Antibody Fv designs against a Rhodococcus DUF4288 domain-containing protein

The starting design was an antibody Fv modelled against a helix and a neighbouring strand of a DUF4288 domain-containing protein from Rhodococcus. The structures and binding changes described here are a computational model's predictions rather than experimental observations.

Target: MTQHPTRDQPYFGIAIFELGKNDGVGCFYREDCYLIWAGDPAEAQSKFERKAGEQEYPLGAIDDQSYVKLAHLVDLAPVSDAVHTGTADLYSRHFSNIAAYRTFETLLGGDSIL

Starting design: VH: EVQLQQSGPVLVKPGASVKISCKASGYDFTLFSIHWVRQSNGKSLEWIGRISPNYGYTSYKHNFKDKASLTVDKSSSTAYMELHSLTSEDSAVYYCARSAGSYWGQGTTLTVSS VL: QAVVTQESALTTSPGETVTLTCRSSTGAVTTDNSANWVQEKPDHLFTGLIAGTSNRRPGVPARFSGSLIGDKAALTITGAQTEDEAIYFCALWEDNEDVFGGGTKLTVL

Structure prediction before any mutation:
Amino acid sequence: MTQHPTRDQPYFGIAIFELGKNDGVGCFYREDCYLIWAGDPAEAQSKFERKAGEQEYPLGAIDDQSYVKLAHLVDLAPVSDAVHTGTADLYSRHFSNIAAYRTFETLLGGDSIL
Amino acid sequence: EVQLQQSGPVLVKPGASVKISCKASGYDFTLFSIHWVRQSNGKSLEWIGRISPNYGYTSYKHNFKDKASLTVDKSSSTAYMELHSLTSEDSAVYYCARSAGSYWGQGTTLTVSS
Amino acid sequence: QAVVTQESALTTSPGETVTLTCRSSTGAVTTDNSANWVQEKPDHLFTGLIAGTSNRRPGVPARFSGSLIGDKAALTITGAQTEDEAIYFCALWEDNEDVFGGGTKLTVL
Repeated sequence: MTQHPTRDQPYFGIAIFELGKNDGVGCFYREDCYLIWAGDPAEAQSKFERKAGEQEYPLGAIDDQSYVKLAHLVDLAPVSDAVHTGTADLYSRHFSNIAAYRTFETLLGGDSIL
Repeated sequence: EVQLQQSGPVLVKPGASVKISCKASGYDFTLFSIHWVRQSNGKSLEWIGRISPNYGYTSYKHNFKDKASLTVDKSSSTAYMELHSLTSEDSAVYYCARSAGSYWGQGTTLTVSS
Repeated sequence: QAVVTQESALTTSPGETVTLTCRSSTGAVTTDNSANWVQEKPDHLFTGLIAGTSNRRPGVPARFSGSLIGDKAALTITGAQTEDEAIYFCALWEDNEDVFGGGTKLTVL
């Protein structure tokens, strides 16, 4: 199912979800990244919101106490590279504090006790 | 809890315009589009359009492009639909609904009578 | 323009399994159509049941499930209850618009 209208272009979307239980133990967060095909930014935004909203799980869908709740729509940006070839730049962002990033990112030895 | 509270019933004469409000609460208003739908003669639902609150992007069903205008006020978490050049065929119950289909307003009855 | 078609009426009994369908005039329904199912109860009470083809919405009883069956979207009520007597609409995402079906009146006797 890779068929897209010939005018569609890819967008990269980032959403944050809160994953928790009603037992008061605390929660975790999940970052999702989406590839979204749309003909213009307005359509892309609509698809992004629909996709992210559909990921919410009601209480009782997994067990009686678990939930998934949309917390943030972080960004939605066009992808200029051809996605169906060998490599493609999907997303870039800038930041100024590499030490904070290393503390956050567990794959770089950071702390994930959040 | 998520709620969509709509403005009250409206009785107007043909040719008038009306503005219907939809106040959202219980969630971050900027995360989800607001859809507008009408129900005529008690059965058929017609999708009118949607608005993305964060950027104000709108999309309209073709036959409503000249009939409806959608706006939002982020500071009050309220979506608006203005209906123009009303005729008796526009008499219906009008609903707002949050994207992903979960939450609907209580409806606003519009009566256009000469 | 897409036309979305549903059964006009179905009758079932408490405890029975019933399946409502939603067909598109433009072709087979896929997950790209992001099928939504909405319940209308008396006094214009609308409740979203299913979004994204199969994602049951918060607070919706587990007896409701959504799927694709053949070329159609489907809403299945497993063990229907008398309070499930309602009108059920589907909506399909087509060409950057949402298109509603005509609704299925479900009677539970």

Residues are numbered sequentially along each chain, not by an antibody scheme. Heavy-chain CDR-H1 lay against the target's strand at Leu70, His72 and Leu73 and reached the helix at Glu49 and Gly53. CDR-H2 covered the helix near target Ala42, Gln45 and Ser46. Light-chain CDR-L3 met target Glu43, Lys47 and Arg50, while CDR-L1 and CDR-L2 made hydrogen bonds around target Glu54. Each design was built on and compared with the best so far, called the reference.

The first design was heavy-chain Ala100→Pro + light-chain Asp95→Arg. The alanine had grazed target Gly53, and the aspartate had no lasting contact. Predicted affinity increased, and this became the reference. Pro100 brushed target Arg50, Arg95 found no steady partner, and light-chain Arg57 lost its hydrogen bond to the target's Gly53 backbone. These contacts do not explain the gain, though a stiffer CDR-H3 or a more positive charge near an acidic target may have helped.

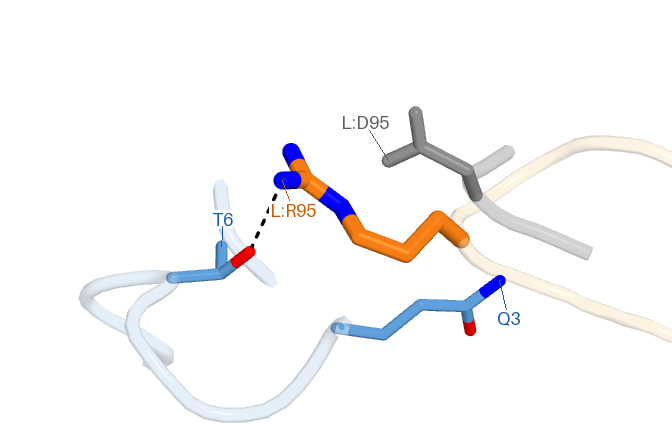
Light-chain Asp95→Arg near target Gln3 and Thr6, with the old side chain gray, the new one orange and target residues blue. Each close-up shows one of several predicted models, with close polar atoms joined by dashes; the text follows the consensus of the predictions, so the two can differ.

Heavy-chain Ser52→Phe + light-chain Asp98→Glu replaced a hydrogen bond donor to target Glu49 and a salt bridge partner of target Arg50. The modelled interaction got much weaker, and the Fv could not be placed reliably. A phenyl ring cannot replace the hydroxyl's bond, and the longer glutamate may have misplaced the charge.

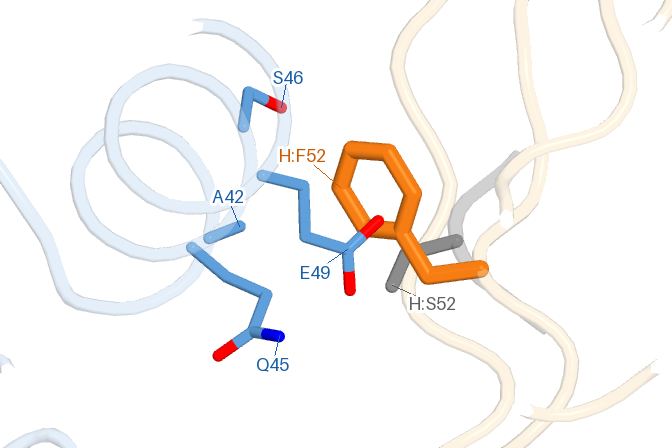
Heavy-chain Ser52→Phe with target Ala42, Gln45, Ser46 and Glu49.

In light-chain Trp93→Asp + Asn96→Ser, the tryptophan had rested on target Ser46, Lys47 and Arg50, and the asparagine on target Glu43. Predicted affinity decreased. Ser96 still touched Glu43 and Asp93 formed a salt bridge with Arg50, but the Fv shifted, losing hydrogen bonds to target Glu54 and heavy-chain Arg98's salt bridge with target Glu56. An added charge pair apparently could not replace a broad ring lying along the helix.

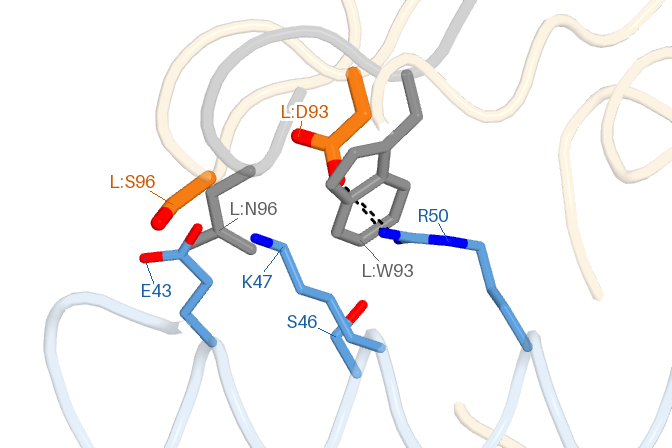
Light-chain Trp93→Asp + Asn96→Ser with target Glu43, Ser46, Lys47 and Arg50.

Light-chain Gly52→His + Asp98→Tyr altered a glycine whose backbone bonded to target Glu54 and the aspartate paired with target Arg50. Predicted affinity fell sharply, with no dependable binding geometry. Losing the salt bridge is a plausible cause, but the histidine's effect could not be separated.

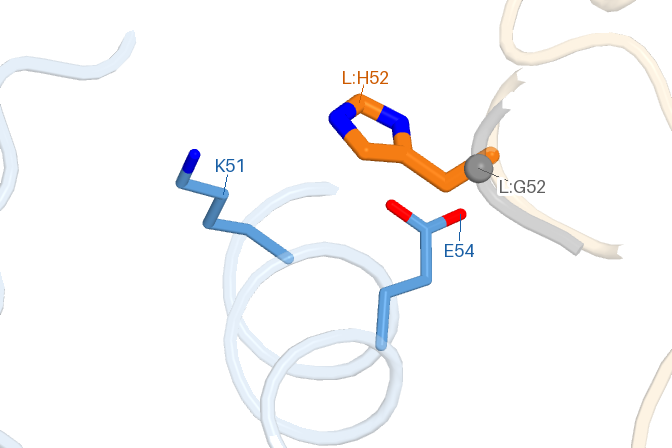
Light-chain Gly52→His, overlaid on the reference pose, with target Lys51 and Glu54.

Another design combined heavy-chain Tyr57→Asp with light-chain Arg57→Met + Trp93→Tyr + Asn96→Asp. The old residues had touched, respectively, target Ala42 and Gln45, target Tyr57, the target helix from Ser46 to Arg50, and target Glu43. The modelled interaction got weaker. In a shifted pose, Asp57 only grazed Ala42, Met57 had no stable contact, and Tyr93 kept Lys47 and Arg50 but not Ser46. Heavy-chain Arg50 gained a bond to the Ala42 backbone, while heavy-chain Tyr55 left Gln45. Reduced aromatic packing probably hurt, as may placing Asp96 against acidic Glu43.

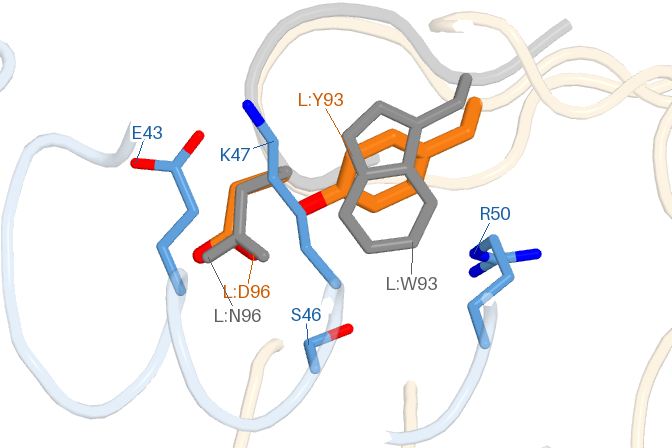
Light-chain Trp93→Tyr + Asn96→Asp with target Glu43, Ser46, Lys47 and Arg50.

Heavy-chain Ser33→Ile + light-chain Ser34→Gly changed serines that hydrogen-bonded to target Glu49 and Glu54, respectively. A large decrease in predicted affinity followed, and the model found no convincing complex. Both hydroxyls were gone, and the branched isoleucine may have crowded Glu49 away from the binder's backbone.

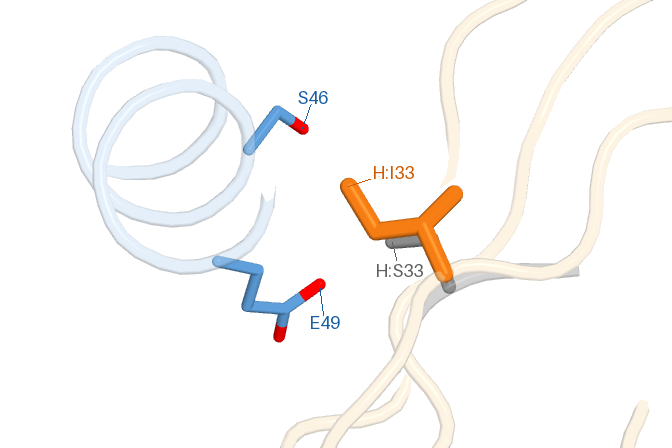
Heavy-chain Ser33→Ile, overlaid on the reference pose, with target Ser46 and Glu49.

Heavy-chain Tyr57→Asp was then joined to light-chain Ser34→Gly + Trp93→Asp + Arg95→Asp. The tyrosine and tryptophan had lain along the target helix, the serine had bonded to target Glu54, and the arginine had no regular partner. The modelled interaction became far weaker, leaving the pose uncertain. Exchanging rings and a positive charge for aspartates likely cost packing and added repulsion from the target's glutamates.

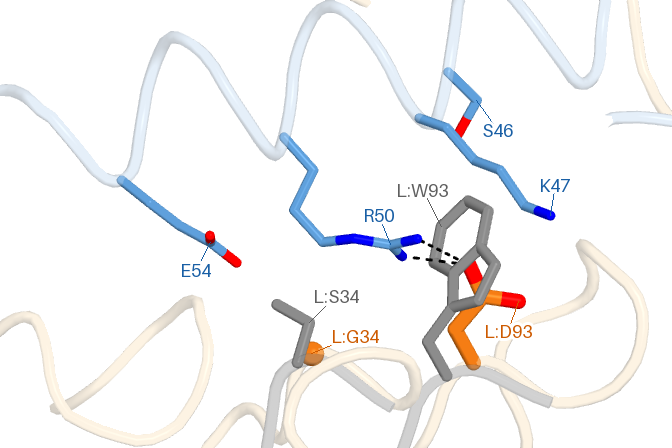
Light-chain Trp93→Asp + Ser34→Gly with target Ser46, Lys47, Arg50 and Glu54.

In heavy-chain Ser99→Leu + light-chain Pro58→Gly, the serine had made no consistent contact and the proline had leaned on target Tyr57. The modelled interaction got stronger, making this the reference. Leu99 lightly touched target Arg50, and Gly58 target Pro58. As the Fv shifted, heavy-chain Phe32 gained packing on target Glu49, and heavy-chain Arg50 traded its bond to target Ser46 for bonds to Gln45 and the Ala42 backbone. Heavy-chain Ser52 lost its bond to Glu49, and heavy-chain Leu31 left target Leu73. The benefit may have come from this reseating more than from either new residue's contacts.

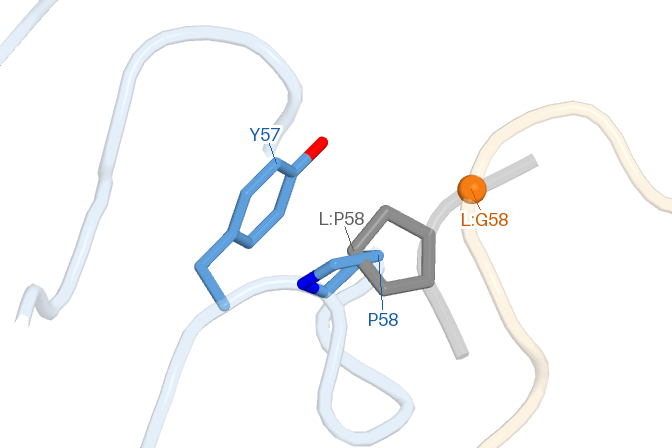
Light-chain Pro58→Gly with target Tyr57 and Pro58.

Light-chain Trp93→Asp + Asn96→Ser was tried again on this reference, where the tryptophan also reached target Glu43 and the asparagine hydrogen-bonded to target Asp40 and the Glu43 backbone. Predicted affinity decreased. Asp93 paired with target Arg50, but Ser96 kept only packing on Glu43, and heavy-chain Arg50 slid back to target Ser46. The original pair seemed to cover the helix better in either setting.

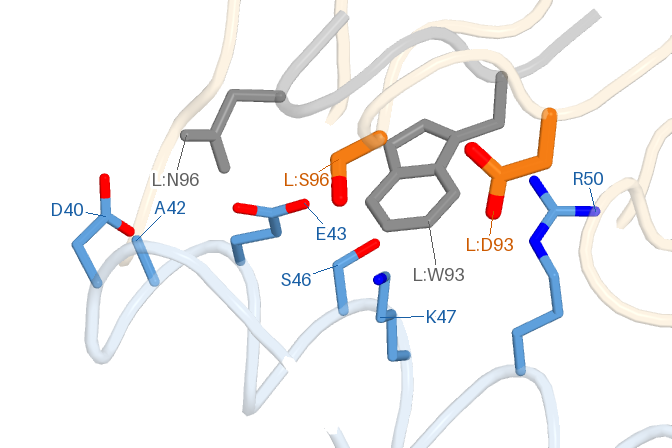
Light-chain Trp93→Asp + Asn96→Ser with target Asp40, Glu43, Ser46, Lys47 and Arg50.

Heavy-chain Phe32→Ile + Ser52→Gln replaced a ring spanning target Glu49, Gly53 and Leu70 and a serine just reaching target Gln45. The modelled interaction got much weaker. Ile32 no longer touched Gly53, Gln52 pressed against Glu49, and the shifted pose cost heavy-chain Arg50 its bonds to target Ala42 and Gln45. A flat ring probably suited the shallow surface over the glycine, and position 52 may have had little spare room.

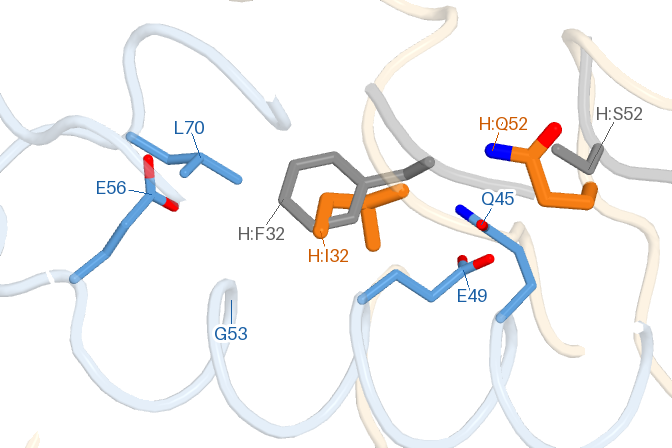
Heavy-chain Phe32→Ile + Ser52→Gln with target Gln45, Glu49, Gly53 and Leu70.

The next design carried heavy-chain Tyr55→Phe + light-chain Ser34→Ala + Gly52→Tyr + Arg56→Ser. The tyrosine had rested on target Gln45 and the serine had bonded to target Glu54, while the glycine and arginine only skimmed target Glu54 and Pro58, respectively. Predicted affinity increased, and all these substitutions entered the reference. Phe55 added contact with target Leu73, and Tyr52 spread over target Arg50, Gly53 and Glu54. Ala34 grazed Arg50, and Ser56 had no steady contact. The new ring packing plausibly outweighed losing the serine's bond and heavy-chain Arg98's salt bridge with target Glu56, though no substitution was tested alone.

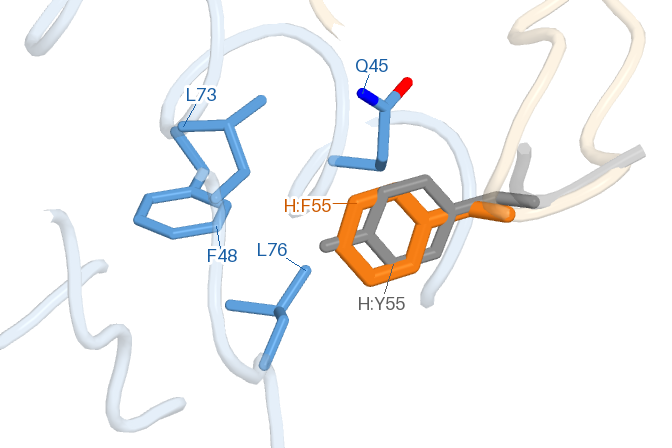
Heavy-chain Tyr55→Phe with target Gln45, Phe48, Leu73 and Leu76.

In heavy-chain Arg50→Tyr + Tyr57→Leu, the arginine had bonded to target Gln45 and the Ala42 backbone, and the tyrosine had covered target Pro41, Ala42 and Gln45. The modelled interaction weakened. Tyr50 kept the Ala42 bond and touched target Ser46 but lost Gln45, while Leu57 fell short of Pro41. Both replacements appeared to do only part of the original job.

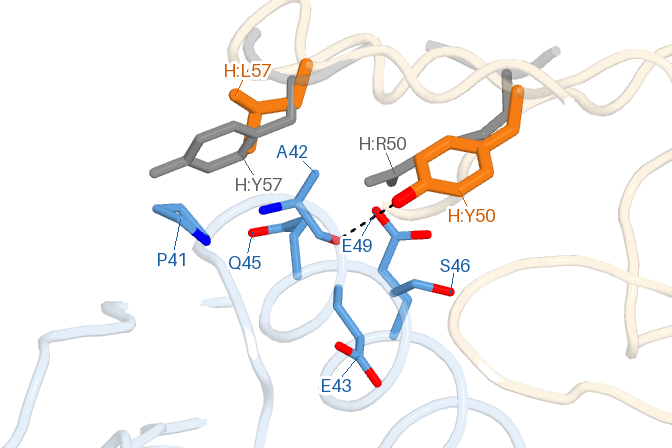
Heavy-chain Arg50→Tyr + Tyr57→Leu with target Pro41, Ala42, Gln45 and Ser46.

Heavy-chain Asp28→Leu + Leu31→Trp changed residues facing the target strand, where the aspartate brushed Ala71 and the leucine lay on Leu70, Ala71 and His72. Predicted affinity dropped steeply, and no trustworthy pose emerged. Tryptophan may have been too bulky there.

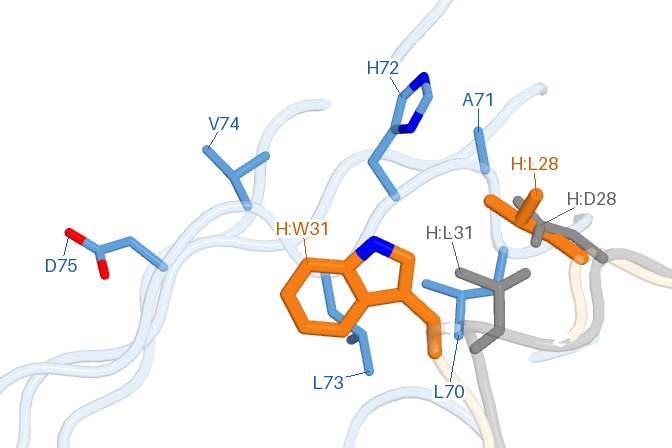
Heavy-chain Leu31→Trp + Asp28→Leu, overlaid on the reference pose, with target Leu70, Ala71, His72 and Leu73.

Heavy-chain Ser52→Tyr + Phe55→Trp + Tyr57→Leu was combined with light-chain Asp98→Asn. The heavy-chain residues had surrounded target Gln45, also reaching Pro41, Ala42 and Leu73, and the aspartate had paired with target Arg50. The modelled interaction got far weaker, with no settled placement. Crowding in CDR-H2 and neutralizing the aspartate could each have contributed.

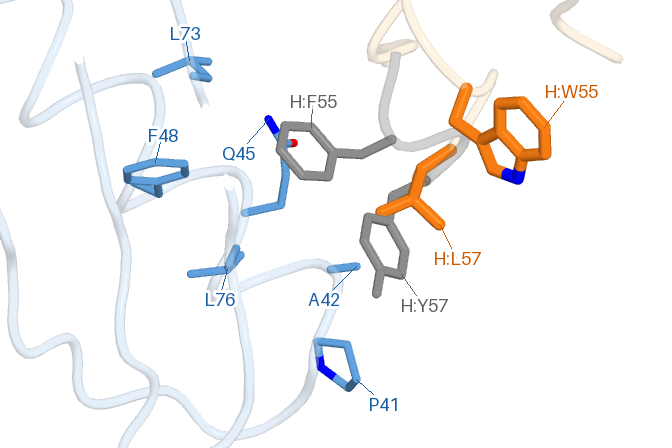
Heavy-chain Phe55→Trp + Tyr57→Leu, overlaid on the reference pose, with target Pro41, Ala42, Gln45 and Leu73.

Heavy-chain Ser33→Lys + Phe55→Thr replaced the serine bonded to target Glu49 and the ring against target Gln45 and Leu73. Predicted affinity decreased greatly, and the complex could not be modelled with confidence. Despite its complementary charge, lysine may have been too long, while threonine offered little nonpolar surface.

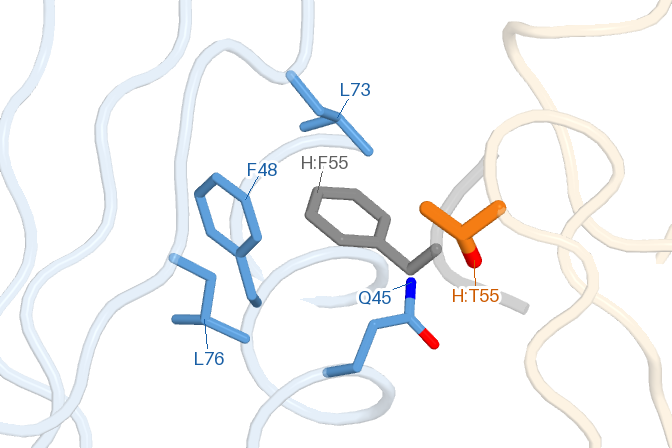
Heavy-chain Phe55→Thr, overlaid on the reference pose, with target Gln45, Phe48, Leu73 and Leu76.

Heavy-chain Leu31→Glu + Phe55→Tyr involved the leucine on target Leu70 to His72 and the ring on target Gln45 and Leu73. The modelled interaction became much weaker and its geometry unreliable. Earlier references had tolerated Tyr55, so the likelier cause was a charge placed against a largely nonpolar patch.

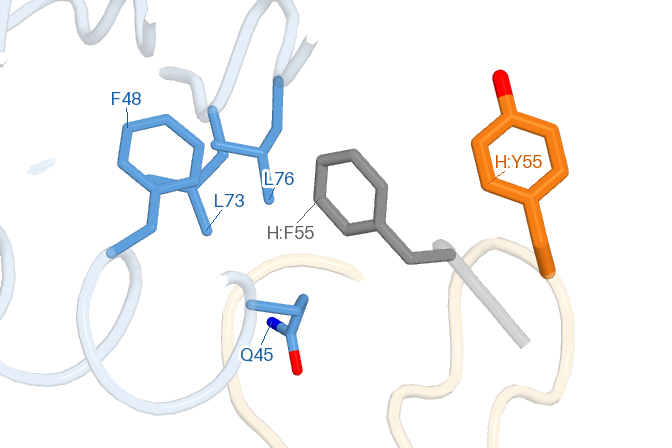
Heavy-chain Phe55→Tyr, overlaid on the reference pose, with target Gln45, Phe48, Leu73 and Leu76.

Heavy-chain Phe32→Tyr + Ser33→Thr added a hydroxyl to the ring on target Glu49, Gly53 and Leu70, and a methyl to the serine bonded to Glu49. Predicted affinity decreased sharply, without a credible pose. Such a response to small additions suggests a tight fit at one or both positions.

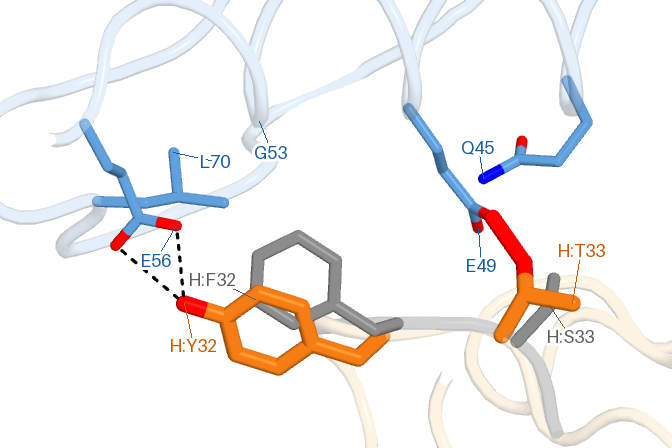
Heavy-chain Phe32→Tyr + Ser33→Thr with target Gln45, Glu49, Gly53 and Leu70.

The best design overall carried heavy-chain Tyr55→Phe + Ser99→Leu + Ala100→Pro and light-chain Ser34→Ala + Gly52→Tyr + Arg56→Ser + Pro58→Gly + Asp95→Arg. Its predicted affinity was far above that of the start, although confidence in the interface was only moderate. In this model, heavy-chain Pro100 packed against target Arg50 and light-chain Arg95 formed a salt bridge with target Glu43.

Final design: VH: EVQLQQSGPVLVKPGASVKISCKASGYDFTLFSIHWVRQSNGKSLEWIGRISPNFGYTSYKHNFKDKASLTVDKSSSTAYMELHSLTSEDSAVYYCARLPGSYWGQGTTLTVSS VL: QAVVTQESALTTSPGETVTLTCRSSTGAVTTDNAANWVQEKPDHLFTGLIAYTSNSRGGVPARFSGSLIGDKAALTITGAQTEDEAIYFCALWERNEDVFGGGTKLTVL

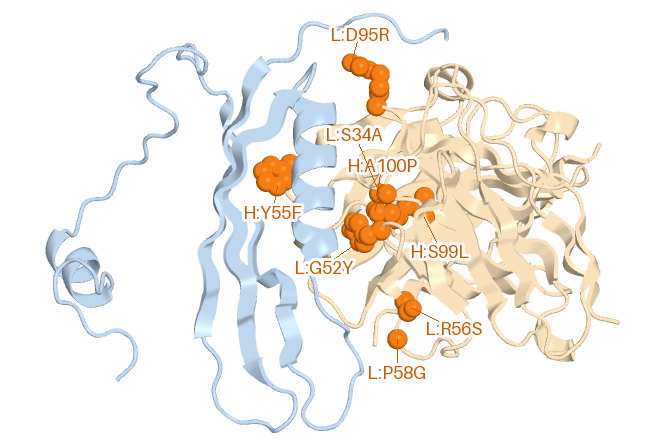
The whole final complex, with the target pale blue, the binder pale orange and side chains that differ from the start as orange spheres.

For this target, the predictions favor aromatic rings along the helix: heavy-chain Phe32, Phe55 and Tyr57, and light-chain Tyr52 and Trp93, with a moderately sized nonpolar residue, heavy-chain Leu31, on the strand. They also favor closely fitted polar partners: heavy-chain Ser33 for target Glu49, heavy-chain Arg50 for target Ala42 and Gln45, light-chain Asp98 for target Arg50, and light-chain Arg95 and Asn96 beside target Glu43. Because substitutions always came in groups, individual assignments remain inferences. The predictions argue against enlarging heavy-chain positions 31, 33 and 52, trading the rings for smaller or acidic residues, disturbing light-chain Asp98, and adding negative charge near the target's glutamates.